Designing a nanobody against CheW

The target is the bacterial chemotaxis protein CheW: MTDEKKSAEIVQLVVAELSREEYGIPITQVQEIIKIPEITRIPNMPEFIEGVINLRGKIIPIIDLRKRFKLTQKQKDEEARIVITTIGGQPVGLVADSVSEVIRLSAEAIDPVPSVISHINSEYLSGVGKLDKRIIILLNMEKVLNDLEKNSLRRIERETTAETESNG

The binder starts as this nanobody, numbered sequentially along its chain: QVQLQESGGGLVQAGGSLRLSCAASGNIDAFYFMGWYRQAPGKEREFVAAILDDGKTLYADSVKGRFTISRDNAKNTVYLQMNSLKPEDTAVYYCASGLGAYWGQGTQVTVSS

Co-folded model of the target and the binder:
Amino acid sequence: MTDEKKSAEIVQLVVAELSREEYGIPITQVQEIIKIPEITRIPNMPEFIEGVINLRGKIIPIIDLRKRFKLTQKQKDEEARIVITTIGGQPVGLVADSVSEVIRLSAEAIDPVPSVISHINSEYLSGVGKLDKRIIILLNMEKVLNDLEKNSLRRIERETTAETESNG
Amino acid sequence: QVQLQESGGGLVQAGGSLRLSCAASGNIDAFYFMGWYRQAPGKEREFVAAILDDGKTLYADSVKGRFTISRDNAKNTVYLQMNSLKPEDTAVYYCASGLGAYWGQGTQVTVSS
């Protein structure tokens, strides 16, 4: 693939707010956006794993991005949302302070992650988009969880799916 | 399975209005993220608008202020009110739903000068 033919690419991003920063999630990876329901805690998981929810019979793990990114914790209010995305081929919910809009960025408006964002592992991020005077931090869905964490979530999803199929 | 059926497309002059409807059937437990996408000839499908089950809405920049999405949970139906239509809004409009990215068959909207 030649780089000279990519100048017209547009990505649409769901903008989620987290600690006064704007994070972008590709709209094609967003399955649902819901209010935070009662979350069932799973013992022996890392602290950033809030637990699971049952969404129409499907068990979906929920990640607290403030904890994952080691940001200051705050009490969730009525603006808080779970953005259900796909990570490692399975649905995963991400807690955000709010979800405000969908924006369009050209690939040319996306720069590499600057090292000044030192409290967040740059592998969790795929770039930084500029829109007017706003900075949109793009999440790298494939890197927000490490391989061990992905395998743990696949086990939960697989076990739930296998239970459903064995009844048929 | 979820089935989505769009209606309300047609031909309209620039500056005019149309209202699209999307009726959902099948497993009708609440769809938390219902939305509209569109695809113009020779272009990739793009997001237009979405509505959550509590009424919160999201819009693409290009339609904000002109389009309004709404839903009737009792009818499992989502509406897209399109005002101040422009020739650039000409496309096939698709309804889409929650987990699993279900799609309708699409409805043609043509905006003439």

All structures and binding outcomes described here are computed predictions, not measurements.

Problem 1. The binder's L58, in CDR2, rests against target V99, E101 and V102. What does L58W do?

Solution. Predicted affinity decreases sharply, and no reliable binding pose emerges. Tryptophan is probably too bulky for this spot beside a target strand. The starting design remains the running best.

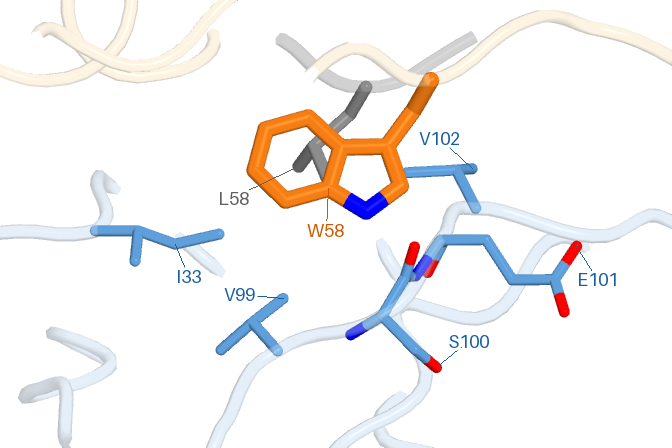
L58W beside target V99, E101 and V102, with the old side chain gray, the new one orange and target residues blue. Only one of the repeated predictions is pictured each time, with dashes for its possible hydrogen bonds; the description keeps to bonds found in a majority of the models.

Problem 2. In CDR1, F33 lies against target E32. How does F33R fare?

Solution. The calculation strongly disfavors it and cannot place the binder with confidence. Arginine could in principle pair with glutamate, but this position seems to need nonpolar packing.

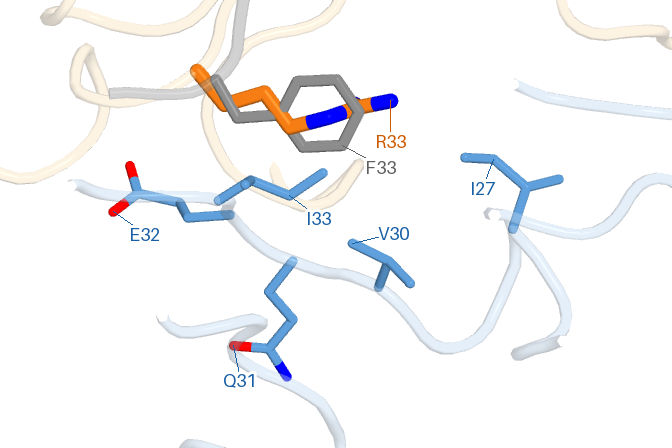
F33R overlaid on the earlier pose, near target Q31, E32 and I33.

Problem 3. L99, in CDR3, touches target Q31, E32 and L55. What follows from L99F?

Solution. Predicted affinity increases, making this the running best. F99 contacts target I27, V30, Q31, E32 and I33, suggesting that the ring reaches more hydrophobic surface. Elsewhere, binder K56 gains a salt bridge to target E79, and binder Y59 a backbone hydrogen bond to target V102.

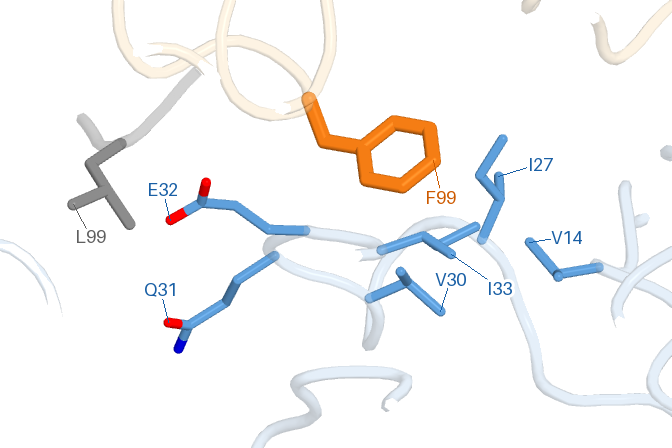
L99F near target I27, V30 and I33, with the earlier binder overlaid on the variant's pose.

Problem 4. In CDR2, K56 pairs with target E79, hydrogen-bonds to the backbone of target V99 and lies against target R81. What is the effect of K56F?

Solution. The calculation favors the change, and it is kept. F56 packs against target R81 and V99. Relieving repulsion between two positive charges while adding a flat packing surface probably outweighs the lost polar bonds.

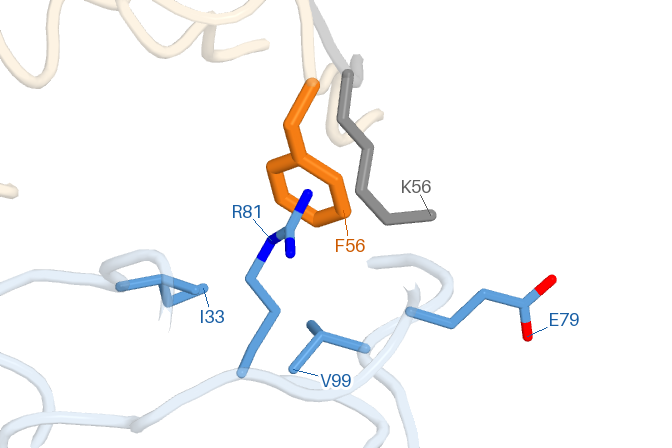
K56F among target I33, E79, R81 and V99.

Problem 5. This trial combines I28P and F33V in CDR1 with T57R in CDR2. Only F33 has steady contacts, with target E32 and I33. What happens?

Solution. Predicted affinity increases, and all three changes carry forward. Binder V33 still touches target E32, while P28 and R57 make no lasting contact. Binder F56 and L58 both lose target V99, and L58 also loses target S100. The contacts do not explain the gain.

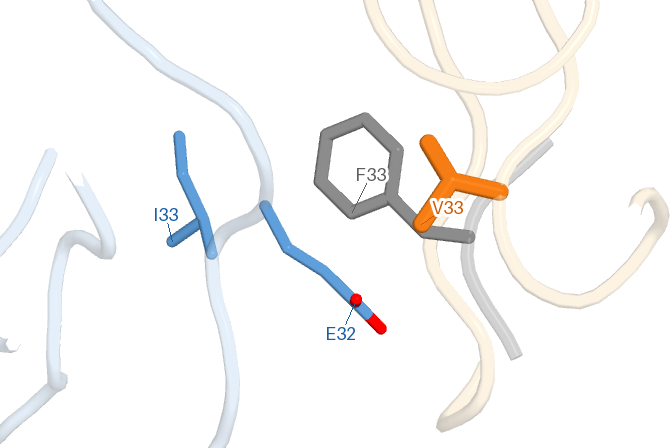
F33V beside target E32 and I33.

Problem 6. Binder D54 touches target K35 and pairs with target R81, which binder F56 also touches. Binder F99 meets target I27, V30, E32 and I33. How do D54S, F56R and F99W fare together?

Solution. They are strongly disfavored by the calculation, leaving no dependable pose. Removing an acid and adding a positive charge near target R81 may cause repulsion, and tryptophan may crowd its site, but these effects cannot be separated.

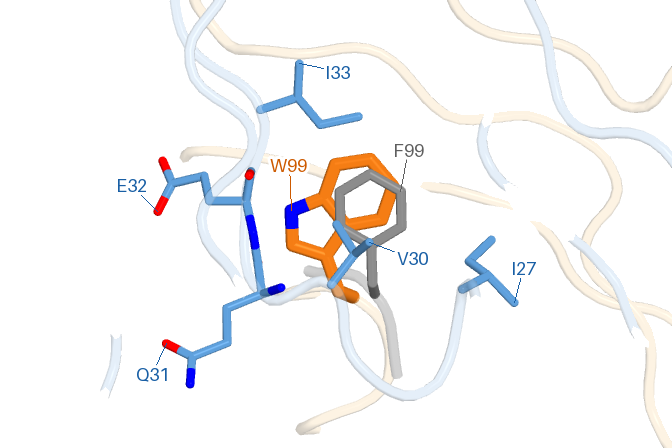
F99W overlaid on the earlier pose, near target I27, V30 and I33.

Problem 7. Binder Y32 touches target R56, binder V33 touches target E32, and binder Y59 bonds backbone to backbone with target V102. What comes of Y32W, V33F and Y59L?

Solution. Predicted affinity decreases greatly. W32 touches target E32 and R56, and L59 keeps the backbone bond, but the restored F33 has no steady contact and binder L52 loses target I33. Two enlarged neighbors may shift CDR1, though no single change can be blamed.

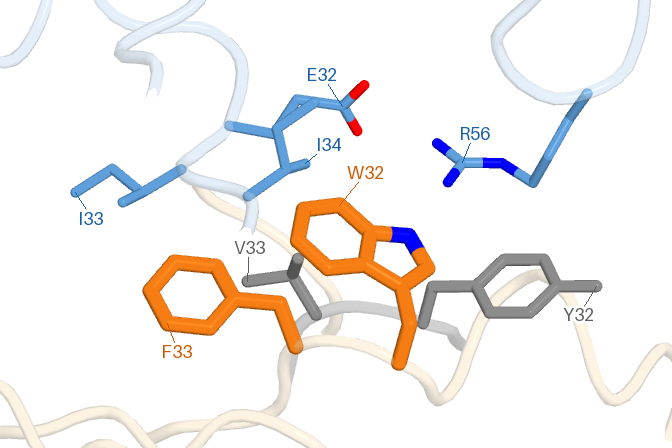
Y32W and V33F near target E32, I33, I34 and R56.

Problem 8. L52, in CDR2, touches target I33, while F31 in CDR1 and A101 in CDR3 lack steady contacts. What do F31L, L52M and A101G do?

Solution. The set is favored by the calculation and becomes the running best. M52 spans target E32 and I33, while L31 and G101 form no stable contacts. Binder D53 gains a salt bridge to target R56, and binder R45 a backbone hydrogen bond to target Q12. Binder D54 trades its earlier contacts for a hydrogen bond to the backbone of target K35. Flexible methionine may help CDR2 settle, but its contribution is not isolated.

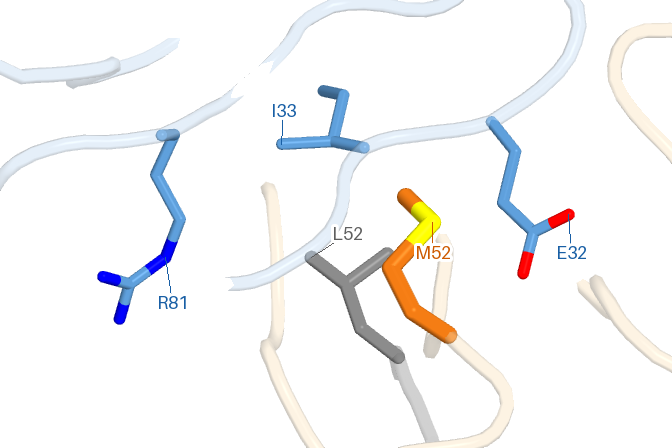
L52M beside target E32, I33 and R81.

Problem 9. Binder L58 now sits against target V14, E101 and V102. What does L58F do?

Solution. Predicted affinity decreases steeply, and the pose becomes uncertain. As with tryptophan, a broad, rigid ring seems a poor fit here.

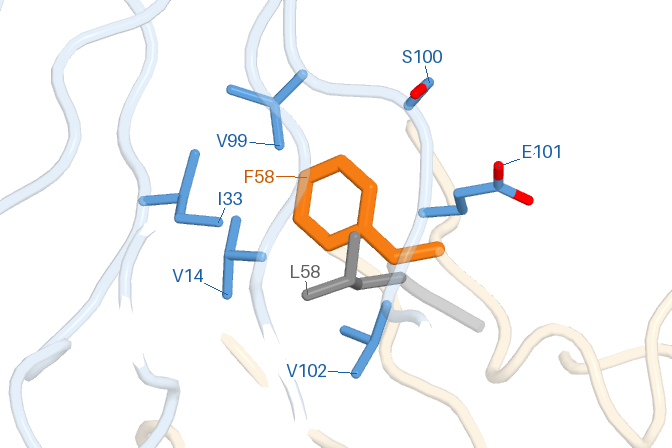
L58F near target V14, E101 and V102.

Problem 10. In CDR2, D53 pairs with target R56, D54 bonds to the backbone of target K35, and L58 touches target V14, E101 and V102. What follows from D53N, D54A and L58I?

Solution. The calculation heavily disfavors the trio. N53 and A54 have no steady contacts, and I58 exchanges target V14 for S100. Both the lost polar bonds and isoleucine's different branching may contribute.

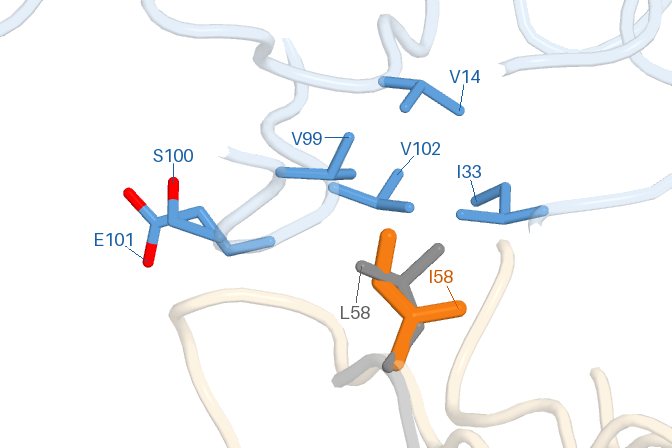
L58I near target V14, S100, E101 and V102.

Problem 11. Binder F56 now rests on target I33, R81 and V99. How does F56L compare?

Solution. Predicted affinity decreases. Leucine only grazes those three residues, and the salt bridge from binder D53 to target R56 disappears. The smaller side chain probably covers the patch less well.

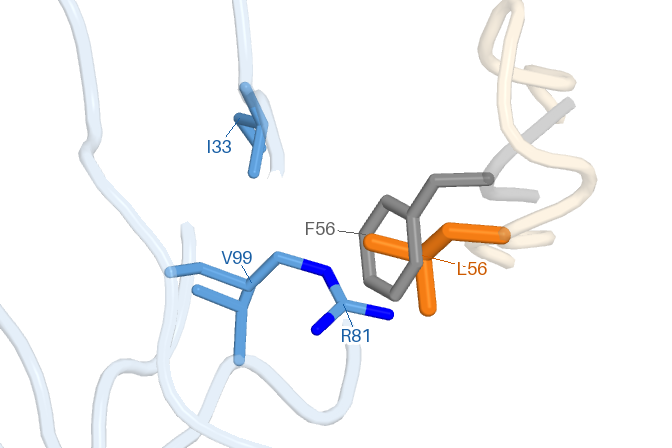
F56L facing target I33, R81 and V99.

Problem 12. Starting again from binder F56 on target I33, R81 and V99, what does F56M do?

Solution. It is disfavored by the calculation. Methionine reaches all three residues, yet binder D53 again loses its salt bridge. Reach alone appears insufficient, and a rigid ring may brace the loop better.

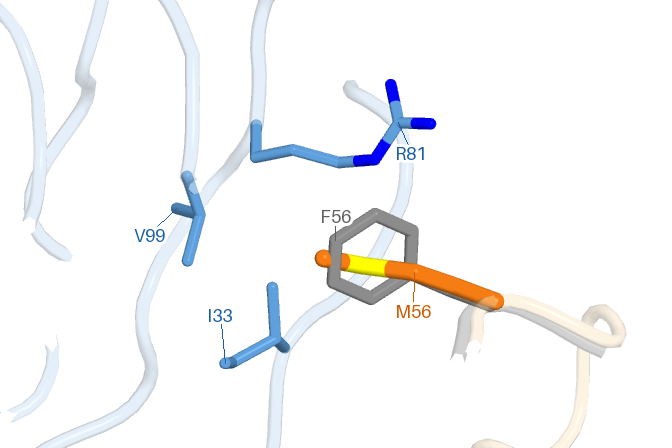
F56M facing target I33, R81 and V99.

Problem 13. Binder D53 forms a salt bridge with target R56. What is the effect of D53E?

Solution. Predicted affinity is about the same, so D53 stays. Glutamate preserves the bridge, and its proximity to the negative target E32 brings no evident net cost. Charge seems to matter more than length.

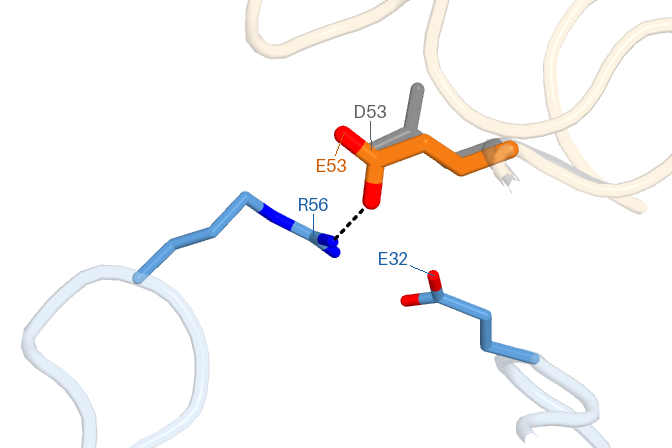
D53E near target E32 and R56.

Problem 14. Binder D54 bonds to the backbone of target K35, binder F56 covers target I33, R81 and V99, and binder F99 touches target I27, V30 and Q31. What comes of D54P, F56Y and F99V?

Solution. A large decrease in predicted affinity follows, with no trustworthy pose. Proline may distort CDR2, tyrosine's hydroxyl may fit poorly, or valine may underfill the hydrophobic patch.

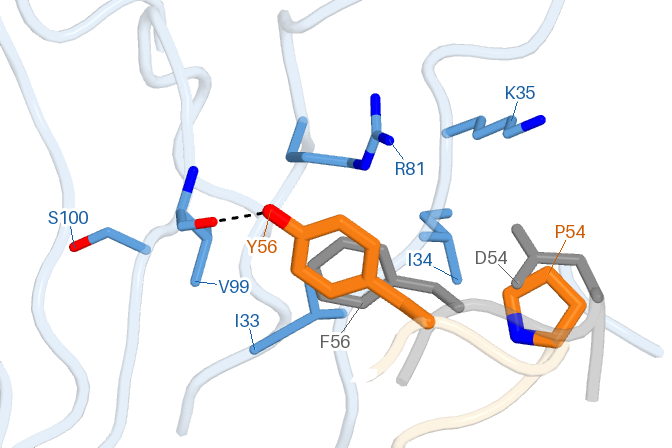
F56Y and D54P near target I33, K35, R81 and V99.

Problem 15. Binder Y32 leans on target R56, binder F56 covers target I33, R81 and V99, and binder Y59 shares a backbone bond with target V102. How do Y32V, F56A and Y59W fare?

Solution. The calculation strongly disfavors them. W59 retains the backbone bond, but V32 and A56 scarcely reach the target. Lost aromatic packing is a plausible cause.

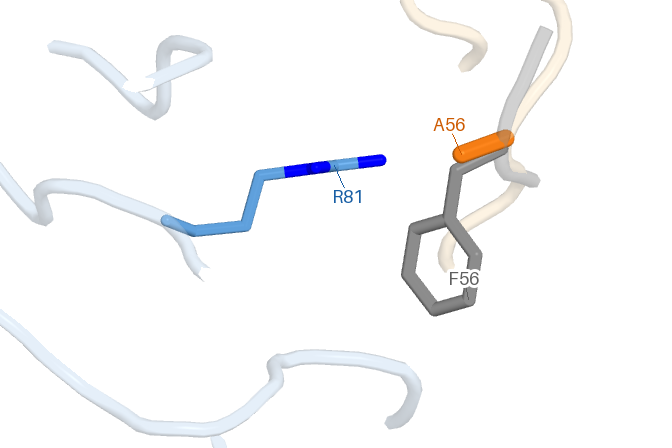
F56A near target R81, with the earlier binder overlaid on the variant's pose.

Problem 16. With binder Y32 against target R56, what does Y32F do?

Solution. Predicted affinity is essentially unchanged, and Y32 stays. F32 makes the same contact, suggesting that the hydroxyl adds little.

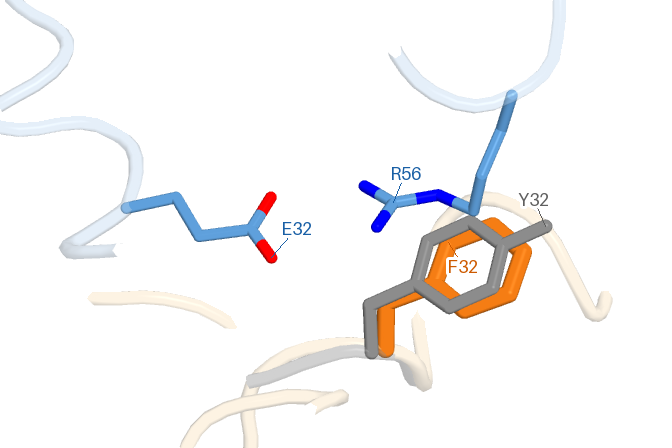
Y32F beside target E32 and R56.

Problem 17. Binder L58 contacts target V14, E101 and V102. What follows from L58R?

Solution. Predicted affinity decreases sharply, and the binder has no well-defined placement. Despite the nearby target E101, a long, charged side chain probably suits this valine-lined site poorly.

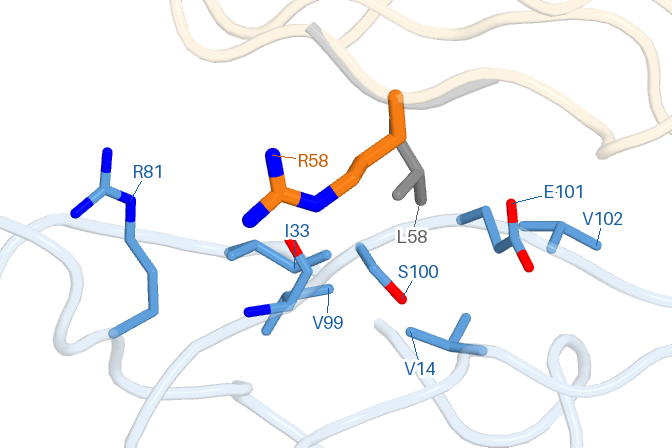
L58R overlaid on the earlier pose, near target V14, E101 and V102.

The best design overall comes from trial 8 and carries I28P, F31L, F33V, L52M, K56F, T57R, L99F and A101G. The calculation favors it strongly over the start and models its interface with confidence.

Its sequence is: QVQLQESGGGLVQAGGSLRLSCAASGNPDALYVMGWYRQAPGKEREFVAAIMDDGFRLYADSVKGRFTISRDNAKNTVYLQMNSLKPEDTAVYYCASGFGGYWGQGTQVTVSS

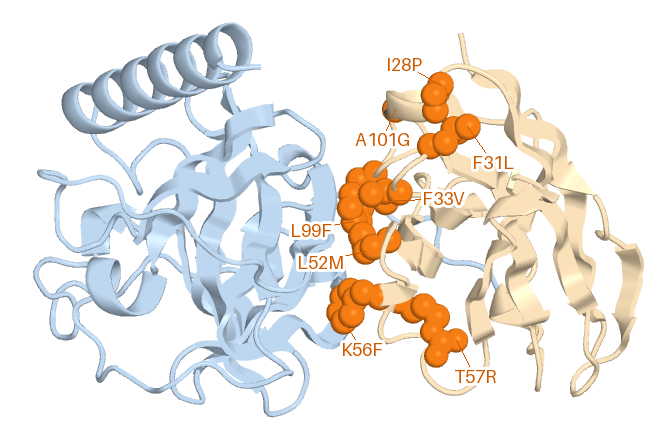
The final complex, with CheW pale blue, the binder pale orange and side chains that differ from the start as orange spheres.

Against CheW, the predictions favor closely fitted hydrophobic side chains: phenylalanine at binder position 99 against target I27, V30 and Q31, phenylalanine at 56 against target I33, R81 and V99, and leucine at 58 against target V14, E101 and V102. Tyrosine or phenylalanine serves at 32. Binder V33 and M52 lie against target E32, though each is favored only as part of a group of changes.

Around this core, the favored design places an acid at binder position 53 opposite target R56 and bonds binder D54 to the backbone of target K35. Backbone hydrogen bonds join binder R45 and F47 to target Q12, and binder Y59 and D61 to target V102. The binder's framework residues E46 and K64 form salt bridges with target R104 and E101, respectively.

In the binder, the predictions argue against aromatic rings or arginine at 58, arginine at 33, and lysine, leucine or methionine at 56. A nearby target glutamate is not enough to make arginine a favored replacement for a nonpolar residue.